User: The surface this minibinder covers is a patch of loops and helices on a STAS domain-containing protein from Streptomycetaceae.

Target: MAGLTVTRGSMPQGPVLFLDGEVDLYSVPALADALEDVVDLCPPGAPVTVDMAQVEFCDSSGLNALLQARARATRRSVAVHVARPSPQVARLLDVTATAELLLPPSPGAD

Starting binder: SMSVKEKIEKVKEIAKEYGFEKEAEEAIKKFKEKGYSDTEILARLIFGEGLRNPKLDKEVVKRMIKVFFEN

Folding the sequences together gives this model.
Amino acid sequence: MAGLTVTRGSMPQGPVLFLDGEVDLYSVPALADALEDVVDLCPPGAPVTVDMAQVEFCDSSGLNALLQARARATRRSVAVHVARPSPQVARLLDVTATAELLLPPSPGAD
Amino acid sequence: SMSVKEKIEKVKEIAKEYGFEKEAEEAIKKFKEKGYSDTEILARLIFGEGLRNPKLDKEVVKRMIKVFFEN
């Protein structure tokens, strides 16, 4: 069981969660709690960023947790975006067609 | 309906179709030695070994993901 470390930080545009480790059935509760807390404190219009550069494994339970947090945040006019997906996470988002929901829009896509 | 063990076997059959049966069997052995449940083994076969393998195209990985969610 590899576990997950969630570290809170901030950027000029809003709060950041830095994930390190694996996002799976066992670590999802910690991620979900951290997301809930950050989204609840975030003012409308500010994005929450989930930095996944140090996440080498994310399964369907992890994806579901991110999508649920995004749905909850949307009800409060808060965006939730994944930043720096690892190759495995990026492919998960591509194969499941969830990249458009969770990744920020690319520059010049107007 | 399909048990988790049956789903593991179906994912192994898909891996065999694309020449990766040996790799799948070695991964399963490793996961069992680490003490993972059958549900964790299935998830790691699909979202680990499957997603990480660039020789498995997107449609093959989608087939594996569909097995994961079959009832």

What lies on that surface?

Advisor: The target's loops present Glu22, Asp24, Tyr26 and Phe57, and its helices Gln88, Arg91, Leu92 and Val95. Binder helices 3 and 4 do most of the covering. All structures and outcomes here are computed predictions, not assay results.

User: Each step mutates the binder's working design, initially this one. The first changes glutamate 40 to asparagine and leucine 51 to tyrosine, in helix 3. They touch target Tyr26 and the Gln88–Val95 stretch, respectively. Harmful or helpful?

Advisor: Very harmful, apparently: no reliable pose is predicted. Tyrosine may be too bulky for the leucine's site.

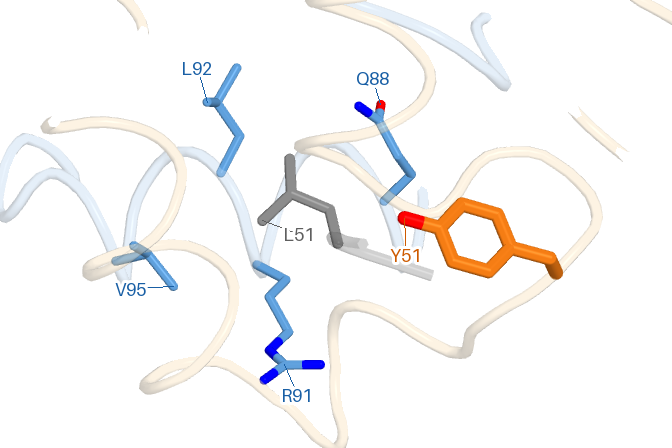
Leucine 51 to tyrosine overlaid near target Arg91 and Leu92, with the old side chain gray, the new orange and the target blue. Only one of the repeated predictions is pictured each time, with dashes for its possible hydrogen bonds; the text goes by what most predictions agree on, which may be fewer bonds.

User: Next come phenylalanine 47 to isoleucine, valine 61 to isoleucine and isoleucine 65 to leucine. The ring lies against target Phe57, Asp59, Ser60 and Leu92; the others, in helix 4, meet target Val95. I would like to know how predicted affinity compares.

Advisor: It falls far short in the prediction, with no dependable pose. Isoleucine probably cannot cover what the ring does.

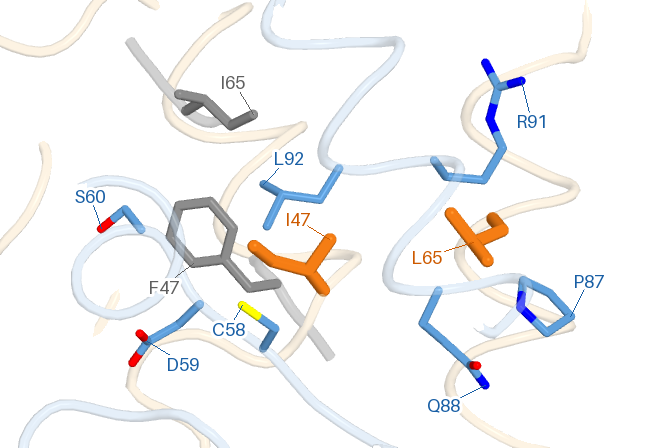
Phenylalanine 47 to isoleucine and isoleucine 65 to leucine, near target Ser60 and Leu92.

User: Binder Ala43 barely reaches target Asp59. With alanine 43 to glutamate, phenylalanine 47 to isoleucine and leucine 51 to arginine, is predicted binding weaker or stronger?

Advisor: Much weaker, most likely; the variant's modelled placement is uncertain. Glutamate could repel target Asp59, and arginine target Arg91.

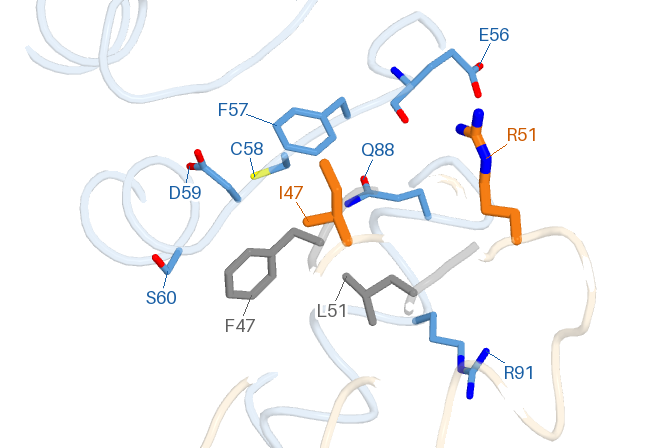
Phenylalanine 47 to isoleucine and leucine 51 to arginine, overlaid near target Phe57 and Arg91.

User: Binder Arg52 hydrogen-bonds to target Glu56's backbone. Do glutamate 40 to tyrosine, leucine 51 to lysine and arginine 52 to threonine impair predicted binding?

Advisor: Yes, predicted binding is badly impaired, and no clear pose emerges. Lysine may suit the partly hydrophobic site poorly, and threonine may be too short.

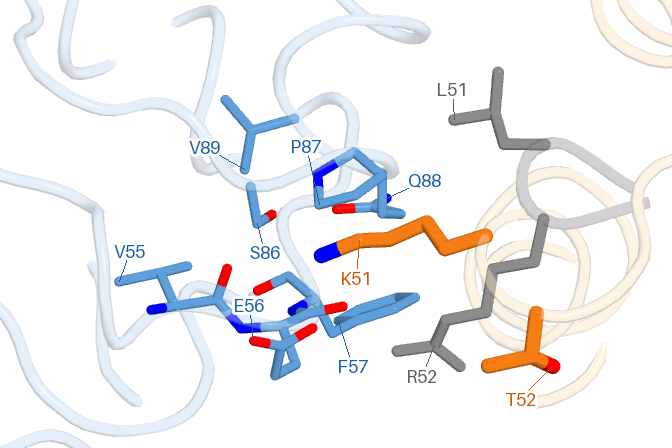
Leucine 51 to lysine and arginine 52 to threonine, overlaid near target Glu56 and Gln88.

User: Binder loop residue Asp57 grazes target Arg91. How do phenylalanine 47 to tyrosine and aspartate 57 to glycine change predicted affinity?

Advisor: They probably raise it greatly, and this becomes the working design. Tyrosine keeps the ring's packing and the backbone hydrogen bond to target Gln88, while glycine still grazes Arg91. A hydroxyl might suit these partly polar surroundings, but the contacts don't explain the gain.

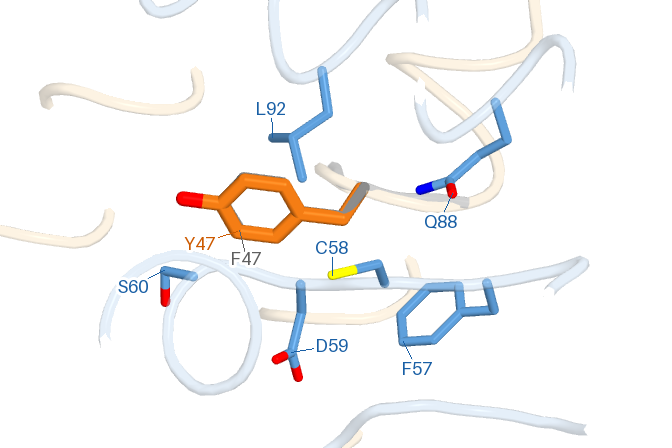
Phenylalanine 47 to tyrosine among target Phe57, Asp59, Ser60 and Leu92.

User: Binder Lys62 rests on target Val95, and binder Phe68 skims target Ser60. With tyrosine 47 to threonine, lysine 62 to leucine and phenylalanine 68 to tyrosine, which is expected to bind tighter, variant or working design?

Advisor: The working design, by a wide predicted margin. The variant finds no convincing pose, perhaps because threonine supplies a hydroxyl without the ring.

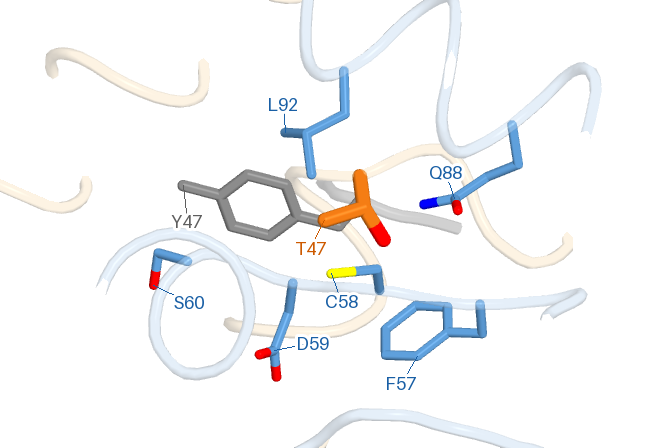
Tyrosine 47 to threonine, overlaid near target Phe57 and Leu92.

User: Are glutamate 40 to histidine, beside target Tyr26, and tyrosine 47 to aspartate, beside target Asp59, harmful or helpful?

Advisor: Very harmful, apparently, with no trustworthy pose predicted. Aspartate plausibly sacrifices packing while bringing like charges together.

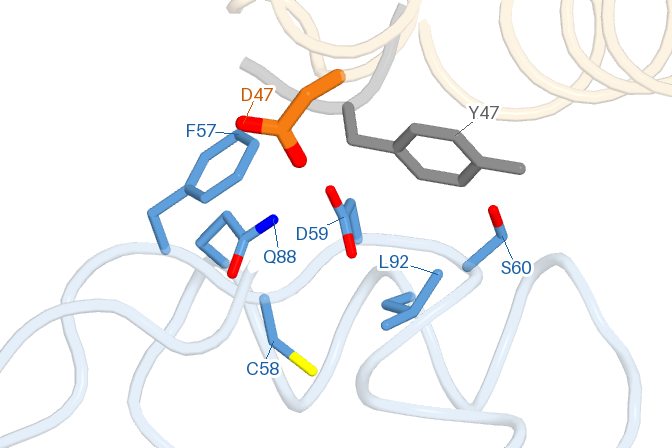
Tyrosine 47 to aspartate, overlaid near target Asp59 and Ser60.

User: How does computed affinity compare after proline 54 to valine, leucine 56 to methionine and isoleucine 65 to valine? The proline skims target Arg91, the leucine's backbone bonds to it, and the isoleucine brushes target Val95.

Advisor: It is predicted to fall far short, without a settled pose. Such light contacts explain little; the binder's loop or core may be disturbed.

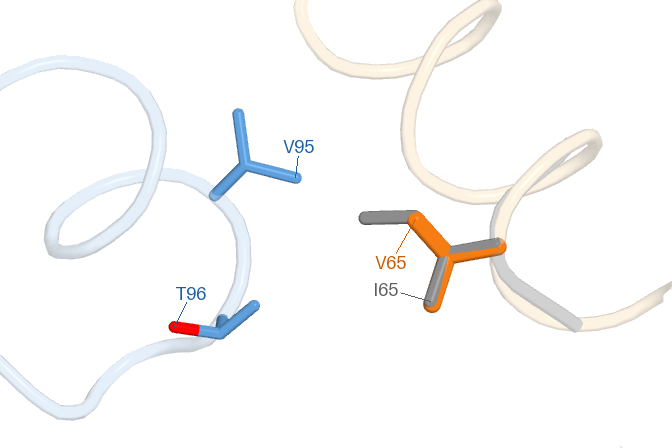
Isoleucine 65 to valine, overlaid near target Val95 and Thr96.

User: Binder Gly48 barely meets target Phe57. Is modelled binding weaker or stronger with tyrosine 47 to phenylalanine, glycine 48 to alanine and valine 61 to methionine?

Advisor: Much weaker, most likely. The ring keeps its contacts, alanine packs against target Phe57, and methionine against Val95. However, binder Leu51 leaves Val95 and binder Asn53 loses its bond to Arg91, so added bulk may shift the fit.

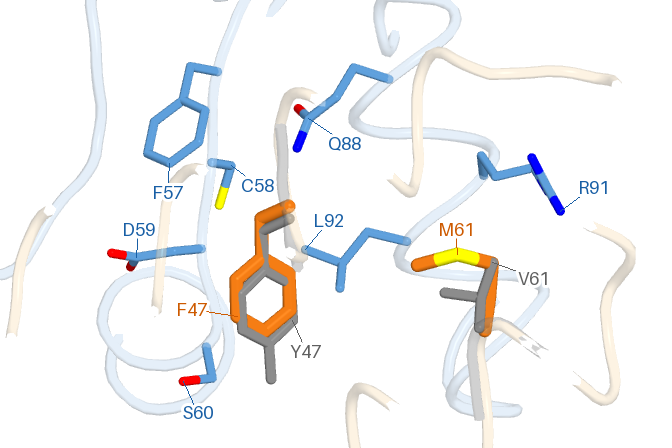
Tyrosine 47 to phenylalanine and valine 61 to methionine, near target Phe57 and Leu92.

User: Binder Arg44 forms salt bridges with target Glu22 and Asp24, and binder Phe69 rests on target Ser60. Do arginine 44 to histidine, arginine 52 to lysine and phenylalanine 69 to leucine impair modelled binding?

Advisor: Yes, severely, in the prediction. Histidine keeps only the packing against target Phe57, lysine loses the bond to Glu56, and leucine hardly reaches Ser60. Arginine's reach and charge probably matter.

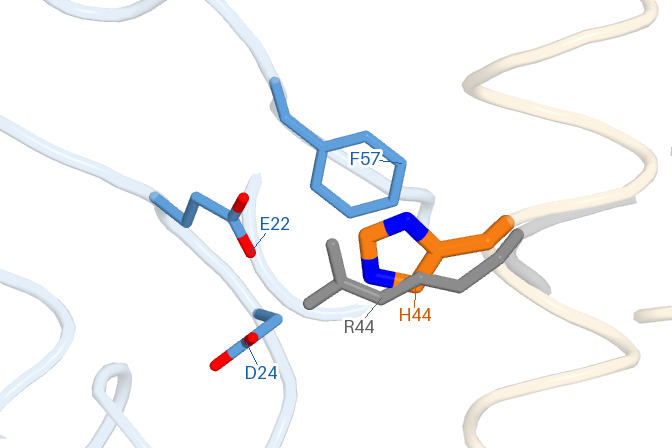
Arginine 44 to histidine beside target Glu22, Asp24 and Phe57.

User: How do alanine 43 to glutamate, tyrosine 47 to leucine and arginine 52 to isoleucine, all around target Glu56–Asp59, change expected affinity?

Advisor: They probably lower it sharply, leaving the pose unresolved. Charge repulsion, the missing ring and the missing arginine could each contribute.

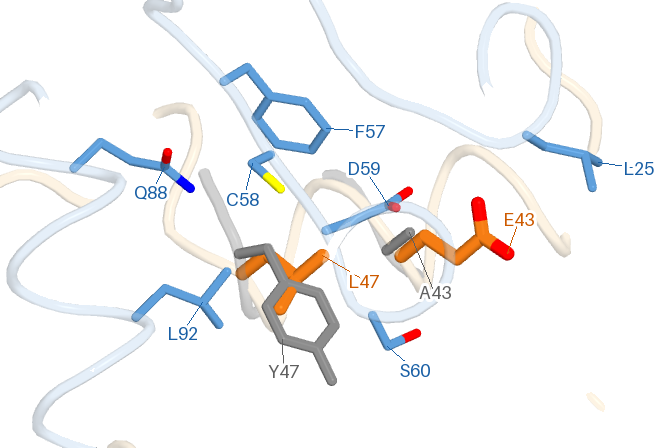
Tyrosine 47 to leucine and alanine 43 to glutamate, overlaid near target Phe57 and Asp59.

User: Leucine 51 to tyrosine and valine 61 to alanine both replace contacts with target Val95. Which design is predicted to bind tighter?

Advisor: The working design, by far; the variant has no firm placement. Tyrosine may crowd the site while alanine leaves a gap.

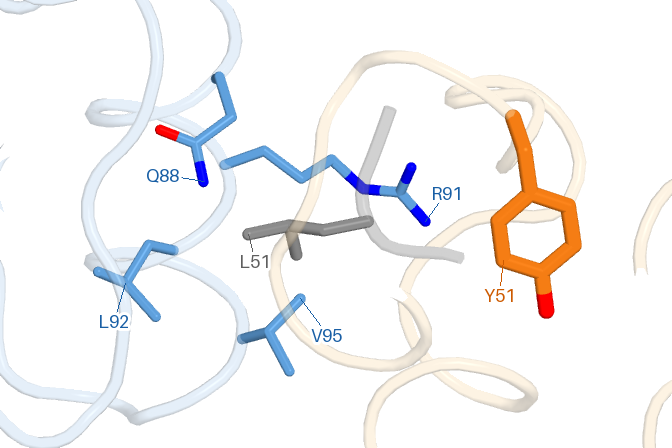
Leucine 51 to tyrosine, overlaid near target Arg91, Leu92 and Val95.

User: Binder Lys58 pairs with target Asp94. Are lysine 58 to valine and phenylalanine 69 to asparagine harmful or helpful?

Advisor: Very harmful to predicted binding. Valine touches target Val95 but makes no salt bridge, and asparagine scarcely meets Ser60. Binder Phe68 now packs there, seemingly without compensating.

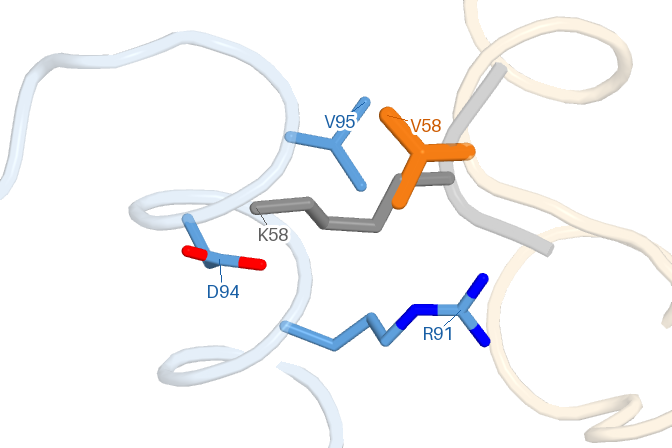
Lysine 58 to valine beside target Asp94 and Val95.

User: I would like to know how glutamate 40 to serine, at target Tyr26, with arginine 52 to proline, at target Glu56, compares in predicted affinity.

Advisor: It falls far short, with no credible pose computed. Proline cannot make the arginine's hydrogen bond and may distort helix 3.

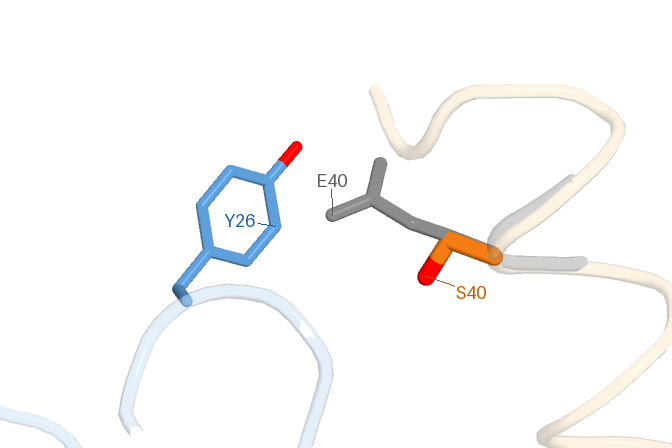
Glutamate 40 to serine, overlaid near target Tyr26.

User: Binder Gly50 lightly touches target Arg91. Is computed binding weaker or stronger with arginine 44 to glutamine and glycine 50 to glutamine?

Advisor: Much weaker, most likely, and the pose is doubtful. Neutral glutamine cannot replace the salt bridges, and position 50 may lack room.

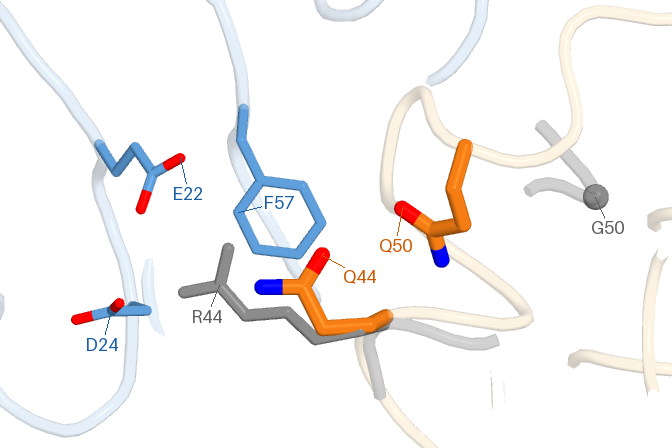
Arginine 44 to glutamine and glycine 50 to glutamine, overlaid, with target Glu22 and Asp24.

User: Binder Ser3 has no steady target contact. Does serine 3 to aspartate, with the reversions tyrosine 47 to phenylalanine and glycine 57 to aspartate, impair expected binding?

Advisor: Yes, predicted binding suffers greatly. The reverted residues keep their contacts, binder Leu51 leaves target Gln88, and binder Ser37 bonds to target Tyr26. This supports step 5's pair without separating its mutations.

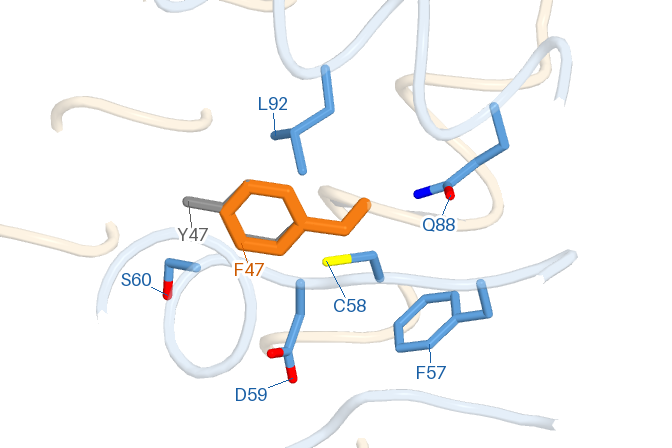
Tyrosine 47 to phenylalanine among target Phe57, Asp59 and Leu92.

User: How do leucine 51 to valine, leucine 56 to tyrosine and lysine 62 to histidine, facing target Arg91 and Val95, change modelled affinity?

Advisor: They probably lower it. The backbone bonds to target Arg91 persist, and histidine bonds to Val95's backbone. Valine loses Gln88 and Val95, suggesting it is too short.

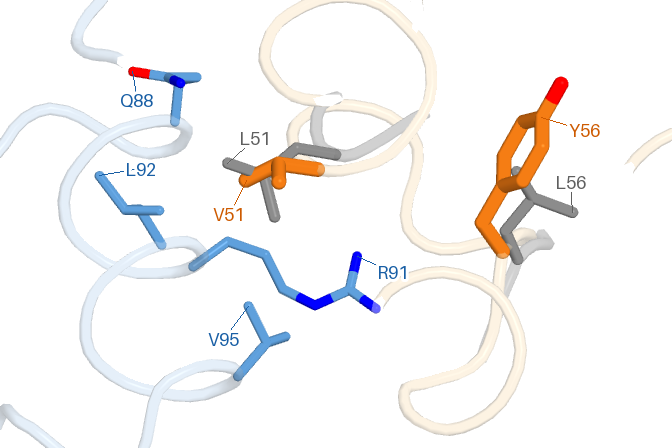
Leucine 51 to valine and leucine 56 to tyrosine, near target Arg91 and Val95.

User: Take glutamate 40 to asparagine, glycine 57 to aspartate and valine 61 to isoleucine, at target Tyr26, Arg91 and Val95 respectively. Which design is expected to bind tighter?

Advisor: The variant is predicted to, and it becomes the working design. All three positions keep their partners. Binder Ser37 bonds to target Tyr26 and binder Tyr36 meets target Met1, though binder Lys62 leaves Val95. The added contacts may help, but no mutation is isolated. With aspartate restored, tyrosine looks the likelier source of step 5's gain.

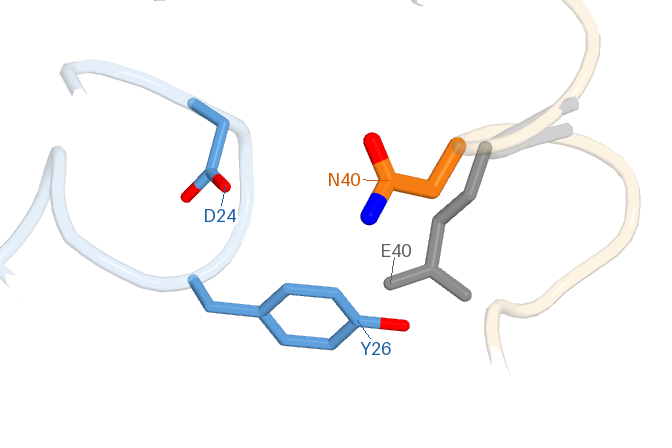
Glutamate 40 to asparagine beside target Asp24 and Tyr26.

User: Binder Lys34 makes no lasting target contact. Are lysine 34 to leucine and tyrosine 47 to valine harmful or helpful?

Advisor: Very harmful, apparently: no reliable pose is predicted. Valine probably leaves the ring's site underfilled.

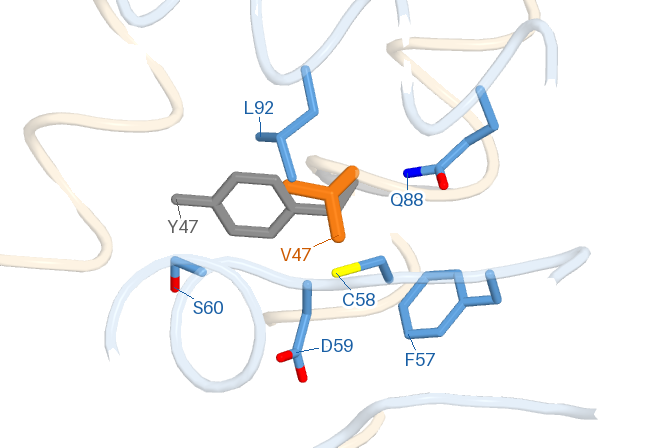
Tyrosine 47 to valine, overlaid near target Phe57 and Leu92.

User: Which design is best overall, and what does this target want?

Advisor: Step 18's design, carrying Asn40, Tyr47 and Ile61, has a confident modelled interface and is predicted to bind far better than the start.

Final binder: SMSVKEKIEKVKEIAKEYGFEKEAEEAIKKFKEKGYSDTNILARLIYGEGLRNPKLDKEVIKRMIKVFFEN

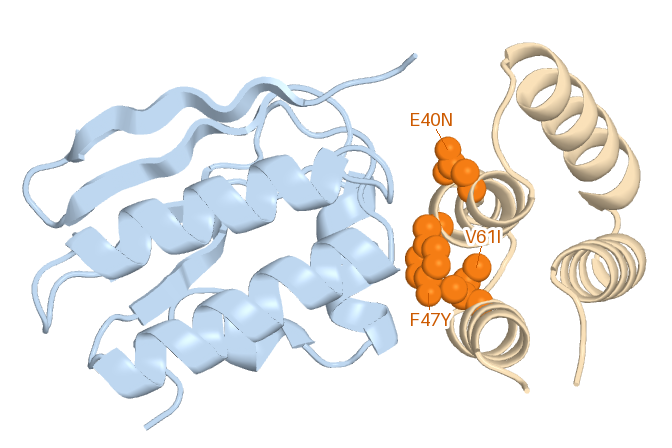
The final complex, target pale blue and binder pale orange, with side chains changed from the start as orange spheres.

The predictions favor an aromatic ring at binder position 47, preferably tyrosine, against target Phe57, Asp59, Ser60 and Leu92, and leucine at 51 against target Arg91 and Leu92. Around these, they favor binder Arg44 for target Glu22 and Asp24, Arg52 for the target's Glu56 backbone, Lys58 for target Asp94, and Phe69 for target Ser60. Asparagine at 40 suits target Tyr26, and a branched hydrophobic residue at 61 suits target Val95.

They disfavor nonaromatic residues at 47, bulky or charged ones at 51, acids facing target Asp59, and loss of the salt bridges. Because every step combines mutations, each preference remains an inference.